Interviewer: The target is a DUF306 domain-containing protein from Acinetobacter, with this sequence: MPMLKPLLASCMMIASITATSCVTTHSFNTSNPSTHKKDFELENQVWIATKINHIGIETNPLTGKRPSIEFDTKNNRFFANDGCNRIQGNYALKGNYLRLDSMTSTEIACFNQEIKLIANQYKQALNHVASYQIHGQELRLLDSSGKILVHFIRANQSRM

The starting minibinder is: DRIDKIFYENAEDAVAIMESEDKEKYIKKLAKQFKKEYGVSEKEFRKKARKYAKKYRKWKAKQ

Predicted structure:
């Protein structure tokens, strides 16, 4: 048999000058400026490869060639150079999804083995492209699992 | 001939070698690769590189 008994308790004594809250918040800002402007468009730009499968690419020291790609809106064709041979085909674009297909390549013998290795790696990477990302002047091509296959930088206006 | 075809198809690279400040470095490197892969001596490599670089420059001058 229990019965309650309510009895006062007022206590306000804790003058908390310290209870401050944390008005702290600045937690941010600035996040990163995901710069929506100034990102260049994929199409009608020349992109010069800087890495393939996380490995940096040296330019061809004899002629300064690097692998490259360009997406031409006139006929939805892409054109690439793997450092040795020219590659071309069709592309389809929807949002950031990108498909390359019907690829054909010239078949010249590459002048040295380093260029040949890079060219083969680039060509293999292009066969697996499923999407892209652009951040400023940087382009990344990704496979269907989201792995980055190739990194590029936008070329300064040059006809190649 | 197979070797001539390779130099013809890469004549721009032959020009780049012959005009490079590091010409001897590139000749040694590429000639070693060509000897291993095709049996071409360094002397023959130099001869063909010069020949096809000259042909390319002549062709380009007519464009």
């Amino acid at each position: 048999m229990p019965m309650l008994k309510p009895l006062l308790a007022s206590c306000m004594m804790i003058a908390s000058i310290t209870a401050t809250s944390c008005v702290t918040t600045h937690s941010f800002n600035t996040s990163n400026p995901s710069t929506h402007k100034k990102d260049f468009e994929l199409e009608n730009q020349v992109w010069i490869a800087t890495k393939i499968n996380h490995i940096g690419i040296e330019t061809n020291p004899l002629t300064g060639k690097r692998p490259s790609i360009e997406f031409d809106t006139k006929n939805n064709r892409f054109f690439a150079n793997d450092g040795c041979n020219r590659i071309q085909g069709n592309y389809a674009l929807k949002g950031n999804y990108l498909r390359l297909d019907s690829m054909t390549s010239t078949e010249i013998a590459c002048f040295n083995q380093e260029i040949k290795l890079i060219a083969n790696q680039y060509k293999q990477a292009l066969n697996h492209v499923a999407s892209y990302q652009i951040h400023g002047q940087e382009l990344r091509l990704l496979d269907s699992s989201g792995k980055i296959l190739v990194h590029f930088i936008r070329a300064n206006q040059s006809r190649m | 001939d197979r070797i001539d075809k390779i130099f013809y198809e890469n004549a721009e690279d032959a020009v780049a070698i012959m005009e490079s400040e590091d010409k001897e470095k590139y000749i040694k490197k590429l000639a070693k690769q060509f000897k291993k892969e095709y049996g071409v001596s360094e002397k023959e490599f130099r001869k063909k590189a010069r020949k096809y670089a000259k042909k390319y420059r002549k062709w380009k001058a007519k464009q």

All structures and binding changes here are computed predictions, not measurements.

The first substitution is Ile17Asn in the binder's helix 1, where isoleucine rests against the target's Leu62 and Phe111. Does it reduce predicted binding?

Designer: Yes, sharply. The variant has no reliable docked position. A polar amide is probably a poor replacement for a hydrocarbon lying against hydrophobic side chains.

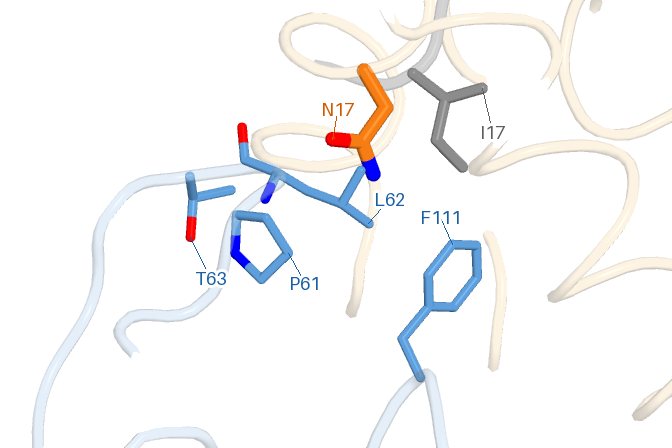
Ile17Asn laid onto the earlier pose, with the old side chain gray, the new one orange, and target Pro61, Leu62, Thr63 and Phe111 blue. In every panel, a dashed line is a polar contact in that particular model; only those that persist from model to model count as bonds in the text.

Interviewer: Binder Glu12, also in helix 1, only grazes target Thr63 and Lys65. What would you expect from Glu12Trp?

Designer: Expect weaker binding, with no clear placement. Such light contacts explain little, though an acid may suit the nearby lysine better than a bulky ring does.

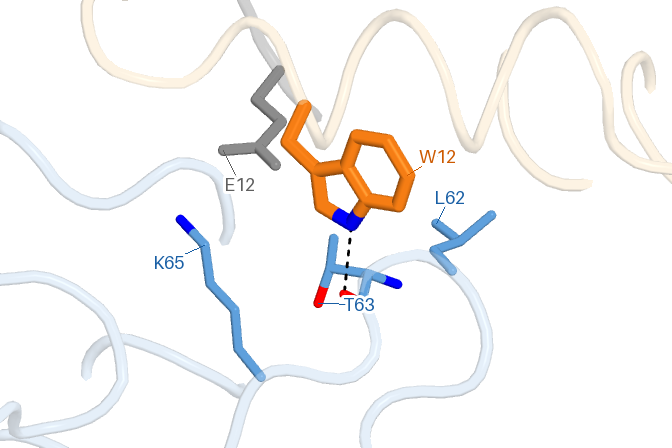
Glu12Trp beside target Leu62, Thr63 and Lys65.

Interviewer: Return to binder Ile17, against target Leu62 and Phe111. Say whether Ile17Tyr raises predicted binding.

Designer: It doesn't; it lowers it, and the docking becomes uncertain. Tyrosine offers plenty of nonpolar surface, but its rigid ring and hydroxyl may not fit here.

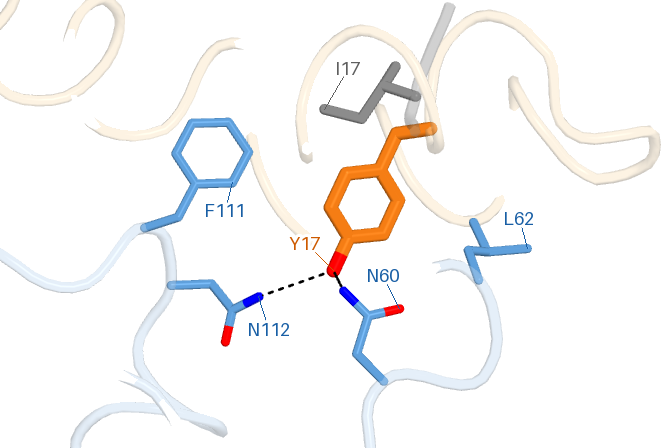
Ile17Tyr with target Asn60, Leu62, Phe111 and Asn112.

Interviewer: In helix 2, binder Tyr26 lies against target Pro61 and Leu62. What is the expected affinity change for Tyr26Lys?

Designer: A decrease, with no dependable pose. Aromatic rings often stack well on proline, and a flexible, charged lysine probably cannot replace that flat face.

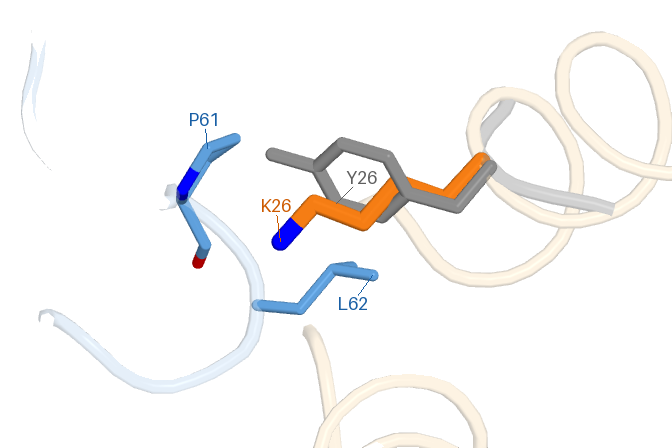
Tyr26Lys laid onto the earlier pose, near target Pro61 and Leu62.

Interviewer: Binder Met18 in helix 1 has no consistent target contact, while Leu30 in helix 2 touches target Phe111 and Asn112. Does Met18Glu/Leu30Gln reduce modelled binding?

Designer: Yes, it does, and the complex is poorly defined. I suspect the polar glutamine beside target Phe111, but the two substitutions cannot be separated.

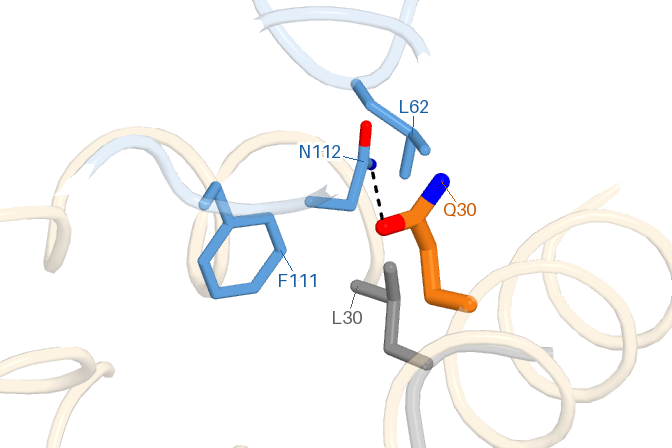
Leu30Gln with target Leu62, Phe111 and Asn112.

Interviewer: Binder Phe34 in helix 2 also meets target Phe111. What would you expect from Phe34Thr?

Designer: Weaker predicted binding. No convincing arrangement emerges. Threonine is probably too short to replace the contact between rings, and it is less favorable in a helix.

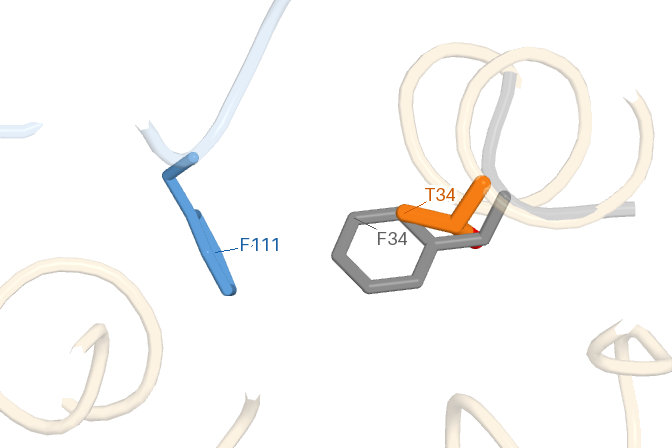
Phe34Thr laid onto the earlier pose, beside target Phe111.

Interviewer: Ile17Leu/Leu30Tyr changes two binder residues touching target Phe111, the first also contacting target Leu62 and the second Asn112. Say whether it raises predicted binding.

Designer: It does, and this becomes the best design so far. Leu17 keeps the isoleucine's partners, while Tyr30 lies against target Leu62 and Asn112. Elsewhere, binder Asp13, Gln33 and Glu37 gain hydrogen bonds to target Asn60, Glu114 and Gln113, respectively. The pair may seat the helices better, though neither substitution earns the credit alone.

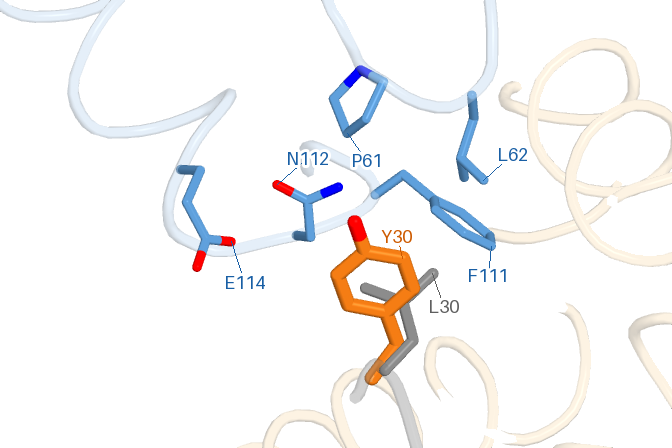
Leu30Tyr among target Pro61, Leu62, Phe111, Asn112 and Glu114.

Interviewer: In that design, Asp13 of helix 1 hydrogen-bonds to target Asn60 and touches Phe111. What is the expected affinity change for Asp13Glu?

Designer: None to speak of. Glutamate keeps those contacts and also reaches target Leu62 and Thr63. Its extra flexibility may offset the added packing. Asp13 stays.

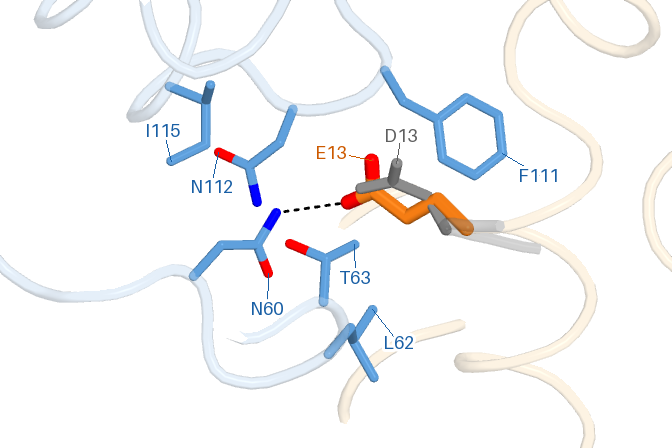
Asp13Glu with target residues including Asn60, Leu62, Thr63 and Phe111.

Interviewer: Binder Glu37 in helix 2 hydrogen-bonds to target Gln113 and forms a salt bridge with Lys116. Binder Phe45 in helix 3 touches target Phe111. Does Glu37Ser/Phe45Gln reduce predicted binding?

Designer: Yes, greatly, leaving no trustworthy pose. Serine lacks the acid's reach and charge, and glutamine lacks the ring. Either loss, or both, could be responsible.

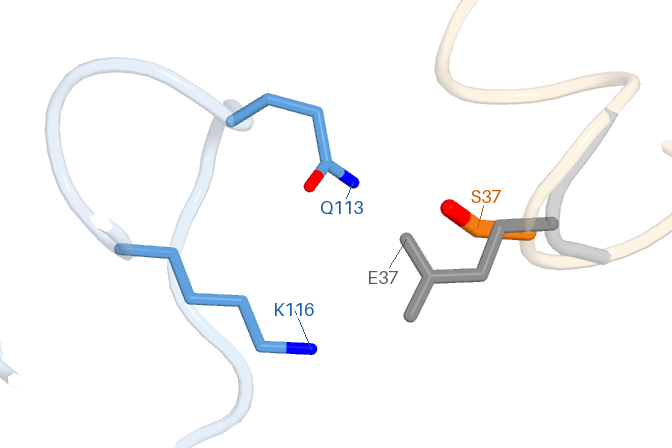
Glu37Ser laid onto the earlier pose, near target Gln113 and Lys116.

Interviewer: Binder Phe7 meets target Phe111 from helix 1. What would you expect from Phe7His?

Designer: Expect much weaker binding. The binder's placement becomes uncertain. Histidine is aromatic too, but probably too small and polar for this hydrophobic cluster.

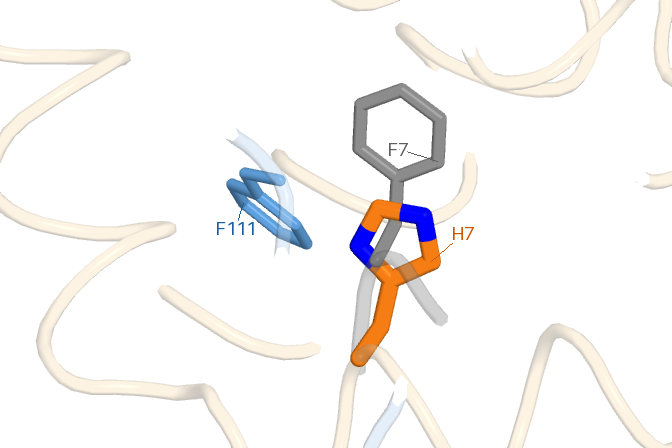
Phe7His beside target Phe111.

Interviewer: Binder Tyr26 still rests on target Pro61 and Leu62. Say whether Tyr26Ile raises modelled binding.

Designer: It doesn't; it lowers it substantially, with no settled docking. Hydrophobicity alone seems insufficient, perhaps because a short, branched side chain cannot cover the same surface as the ring.

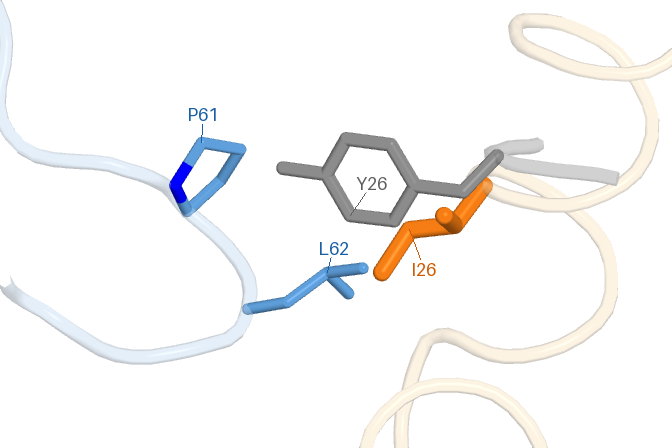
Tyr26Ile with target Pro61 and Leu62.

Interviewer: Binder Glu9 in helix 1 leans on target Ile108. What is the expected affinity change for Glu9Asp?

Designer: An increase, so Asp9 joins Leu17 and Tyr30 in the best design so far. The shorter acid keeps the charge and still touches target Ile108. The contacts don't explain the gain.

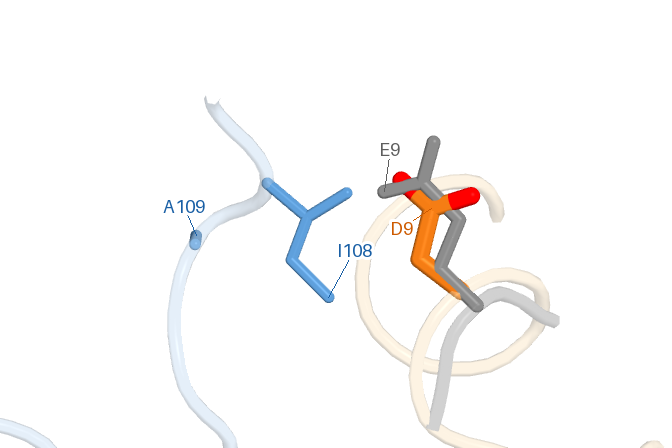
Glu9Asp near target Ile108 and Ala109.

Interviewer: Binder Tyr30 contacts target Leu62 and Asn112. Does Tyr30Ile reduce predicted binding?

Designer: No, it increases it, and the best design so far now carries Asp9, Leu17 and Ile30. Isoleucine keeps both partners and adds target Phe111. Binder Ser20, Lys29 and Phe45 settle against target Pro61, Leu62 and Phe111, respectively. In exchange, binder Asp13 loses its hydrogen bond to target Asn60, and binder Ala16 and Leu17 leave target Leu62. Isoleucine's shape may fit better between the two target loops.

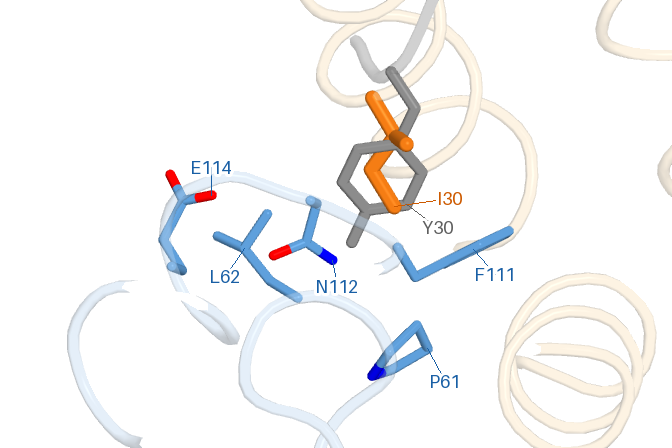
Tyr30Ile among target Pro61, Leu62, Phe111, Asn112 and Glu114.

Interviewer: Binder Leu17 now touches target Pro61 and Phe111. What would you expect from Leu17Val?

Designer: Expect far weaker binding. The binder shifts, and valine reaches only target Leu62. Binder Ala16 regains that leucine, but Lys29 loses it, and binder Ser20 and Tyr26 come off target Pro61. Valine is probably too short to span the loops.

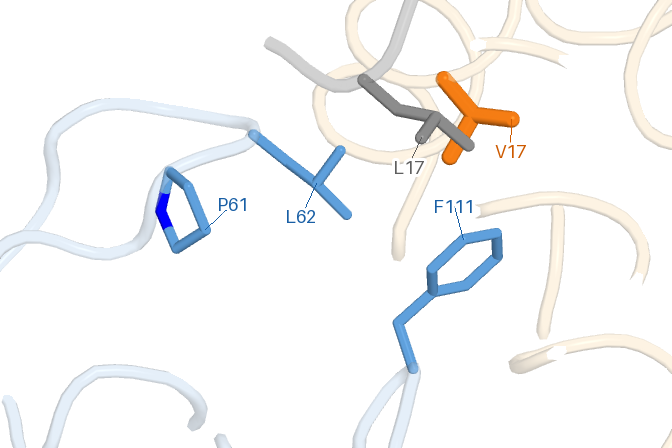
Leu17Val with target Pro61, Leu62 and Phe111.

Interviewer: Binder Ile30 contacts target Leu62, Phe111 and Asn112. Say whether Ile30Leu, restoring the starting residue, raises predicted binding.

Designer: It doesn't; it lowers it steeply. Leucine keeps target Phe111 and Asn112 but misses Leu62. Binder Ser20 and Lys29 lose their packing against that same loop, although Ala16 gains some. These side chains are isomers, so the position of the branch probably matters.

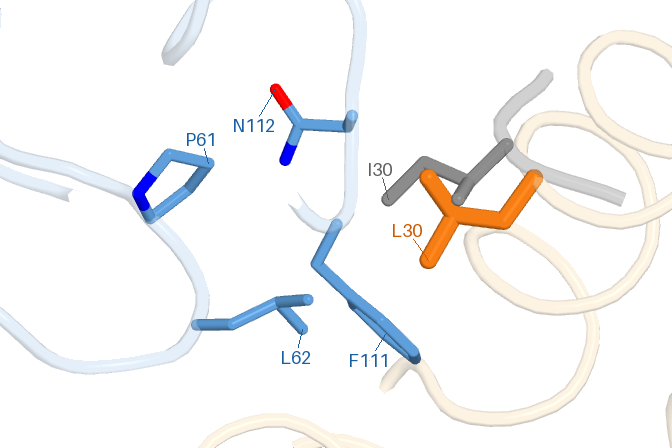
Ile30Leu beside target Pro61, Leu62, Phe111 and Asn112.

Interviewer: Binder Asp9 touches target Ile108. Its helix 1 neighbor Asn10 hydrogen-bonds to the backbone of target Ala109 and contacts Phe111. What is the expected affinity change for Asp9Trp/Asn10Met?

Designer: A large decrease, with no credible pose. Methionine cannot reproduce the amide's hydrogen bond, and tryptophan may crowd the target loop, but their separate effects are unknown.

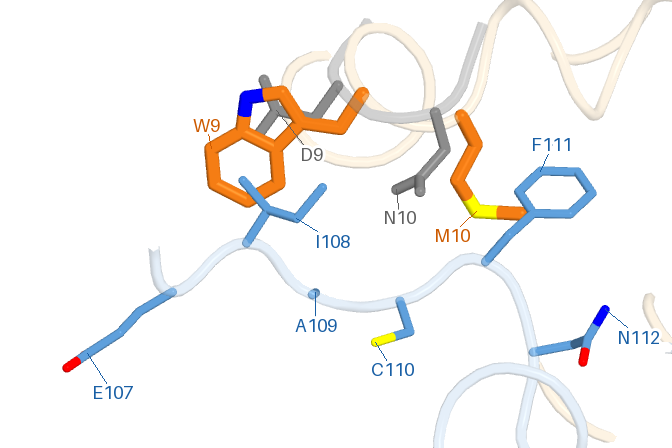
Asp9Trp/Asn10Met laid onto the earlier pose, along target Glu107 through Asn112.

Interviewer: In the best design so far, Tyr26 covers target Asn60, Pro61 and Leu62. Does Tyr26Leu reduce modelled binding?

Designer: Yes, by a wide margin. Leucine retains only target Leu62. Binder Leu17 gains contact with that residue, but Lys29 loses it, and binder Ser20 leaves target Pro61. Again, the broad ring seems to be what holds this loop.

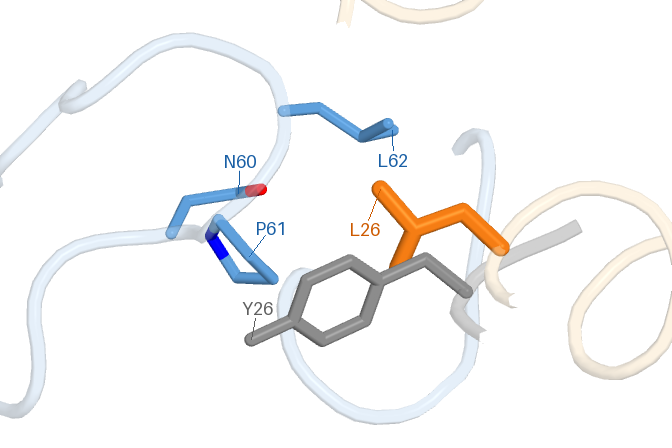
Tyr26Leu with target Asn60, Pro61 and Leu62.

Interviewer: In helix 1, binder Ile6 rests on target Ala109, and binder Asp9 on target Ile108. What would you expect from Ile6Trp/Asp9Ile?

Designer: Much weaker predicted binding, and no well-defined complex. Tryptophan may be too bulky, or removing the acid may be costly. This pair cannot tell us which.

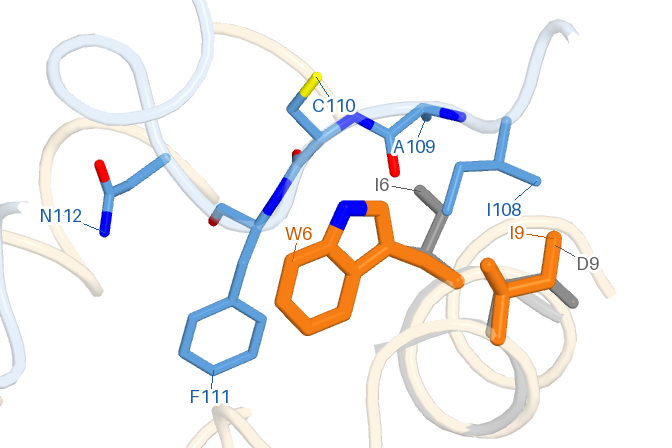
Ile6Trp/Asp9Ile laid onto the earlier pose, along target Ile108 through Asn112.

Interviewer: Tyr26Met/Lys29Ser replaces the ring over target Asn60, Pro61 and Leu62, plus a helix 2 lysine that touches target Leu62 and forms a salt bridge with Glu114. Say whether it raises predicted binding.

Designer: It doesn't; it lowers it greatly. Methionine keeps target Pro61 and Leu62, while serine makes no lasting contact. Binder Ala16 and Leu17 gain target Leu62, but binder Ser20 leaves target Pro61, and binder Gln33 loses its hydrogen bond to target Glu114. Losing the ring and the salt bridge may both contribute.

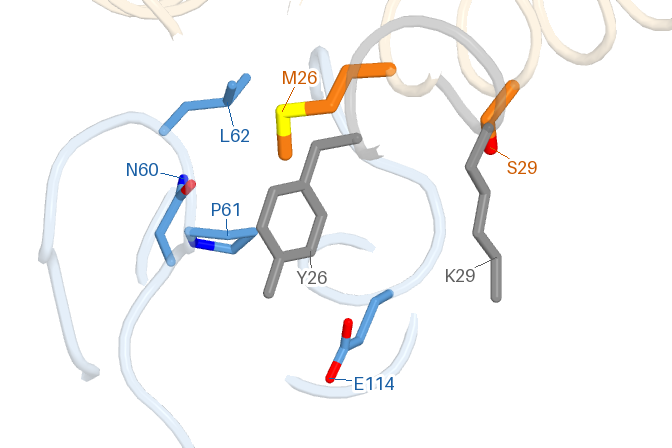
Tyr26Met/Lys29Ser with target Asn60, Pro61, Leu62 and Glu114.

Interviewer: Which design is best overall?

Designer: The one carrying Glu9Asp/Ile17Leu/Leu30Ile, which has a confidently modelled interface and is predicted to bind far better than the start. Its sequence is: DRIDKIFYDNAEDAVALMESEDKEKYIKKIAKQFKKEYGVSEKEFRKKARKYAKKYRKWKAKQ

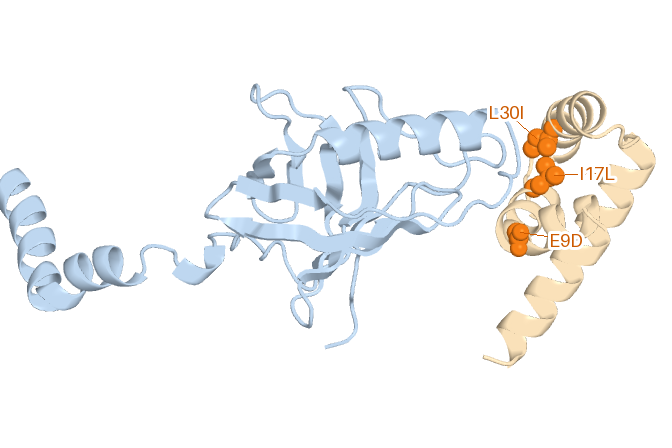
The final complex, with the target pale blue, the binder pale orange, and side chains that differ from the start as orange spheres.

Interviewer: What does this target want from a binder?

Designer: The predictions favor a close fit to two target loops. On one, Phe111 is surrounded by the binder's aromatic Phe7, Phe34 and Phe45 and aliphatic Ala14, Leu17 and Ile30. On the other, Asn60, Pro61 and Leu62 lie under binder Tyr26, which outperforms every replacement tried. Binder positions 17 and 30 link the loops, favoring a leucine-sized hydrophobe at 17 and isoleucine at 30.

Around that core, the favored design keeps Ile6 against target Ala109 and Asn10 bonded to that alanine's backbone. It has a short acid at position 9, while either acid appears acceptable at 13. Binder Glu12 and Lys29 pair with the opposite charges of target Lys65 and Glu114, and binder Gln33 and Glu37 hydrogen-bond to target Gln113.

The predictions disfavor polar replacements in the hydrophobic cluster, valine or tyrosine at 17, and loss of the ring at 26. Variants that put tryptophan along helix 1 or remove the surrounding polar contacts also fare poorly, although most of that evidence comes from paired substitutions.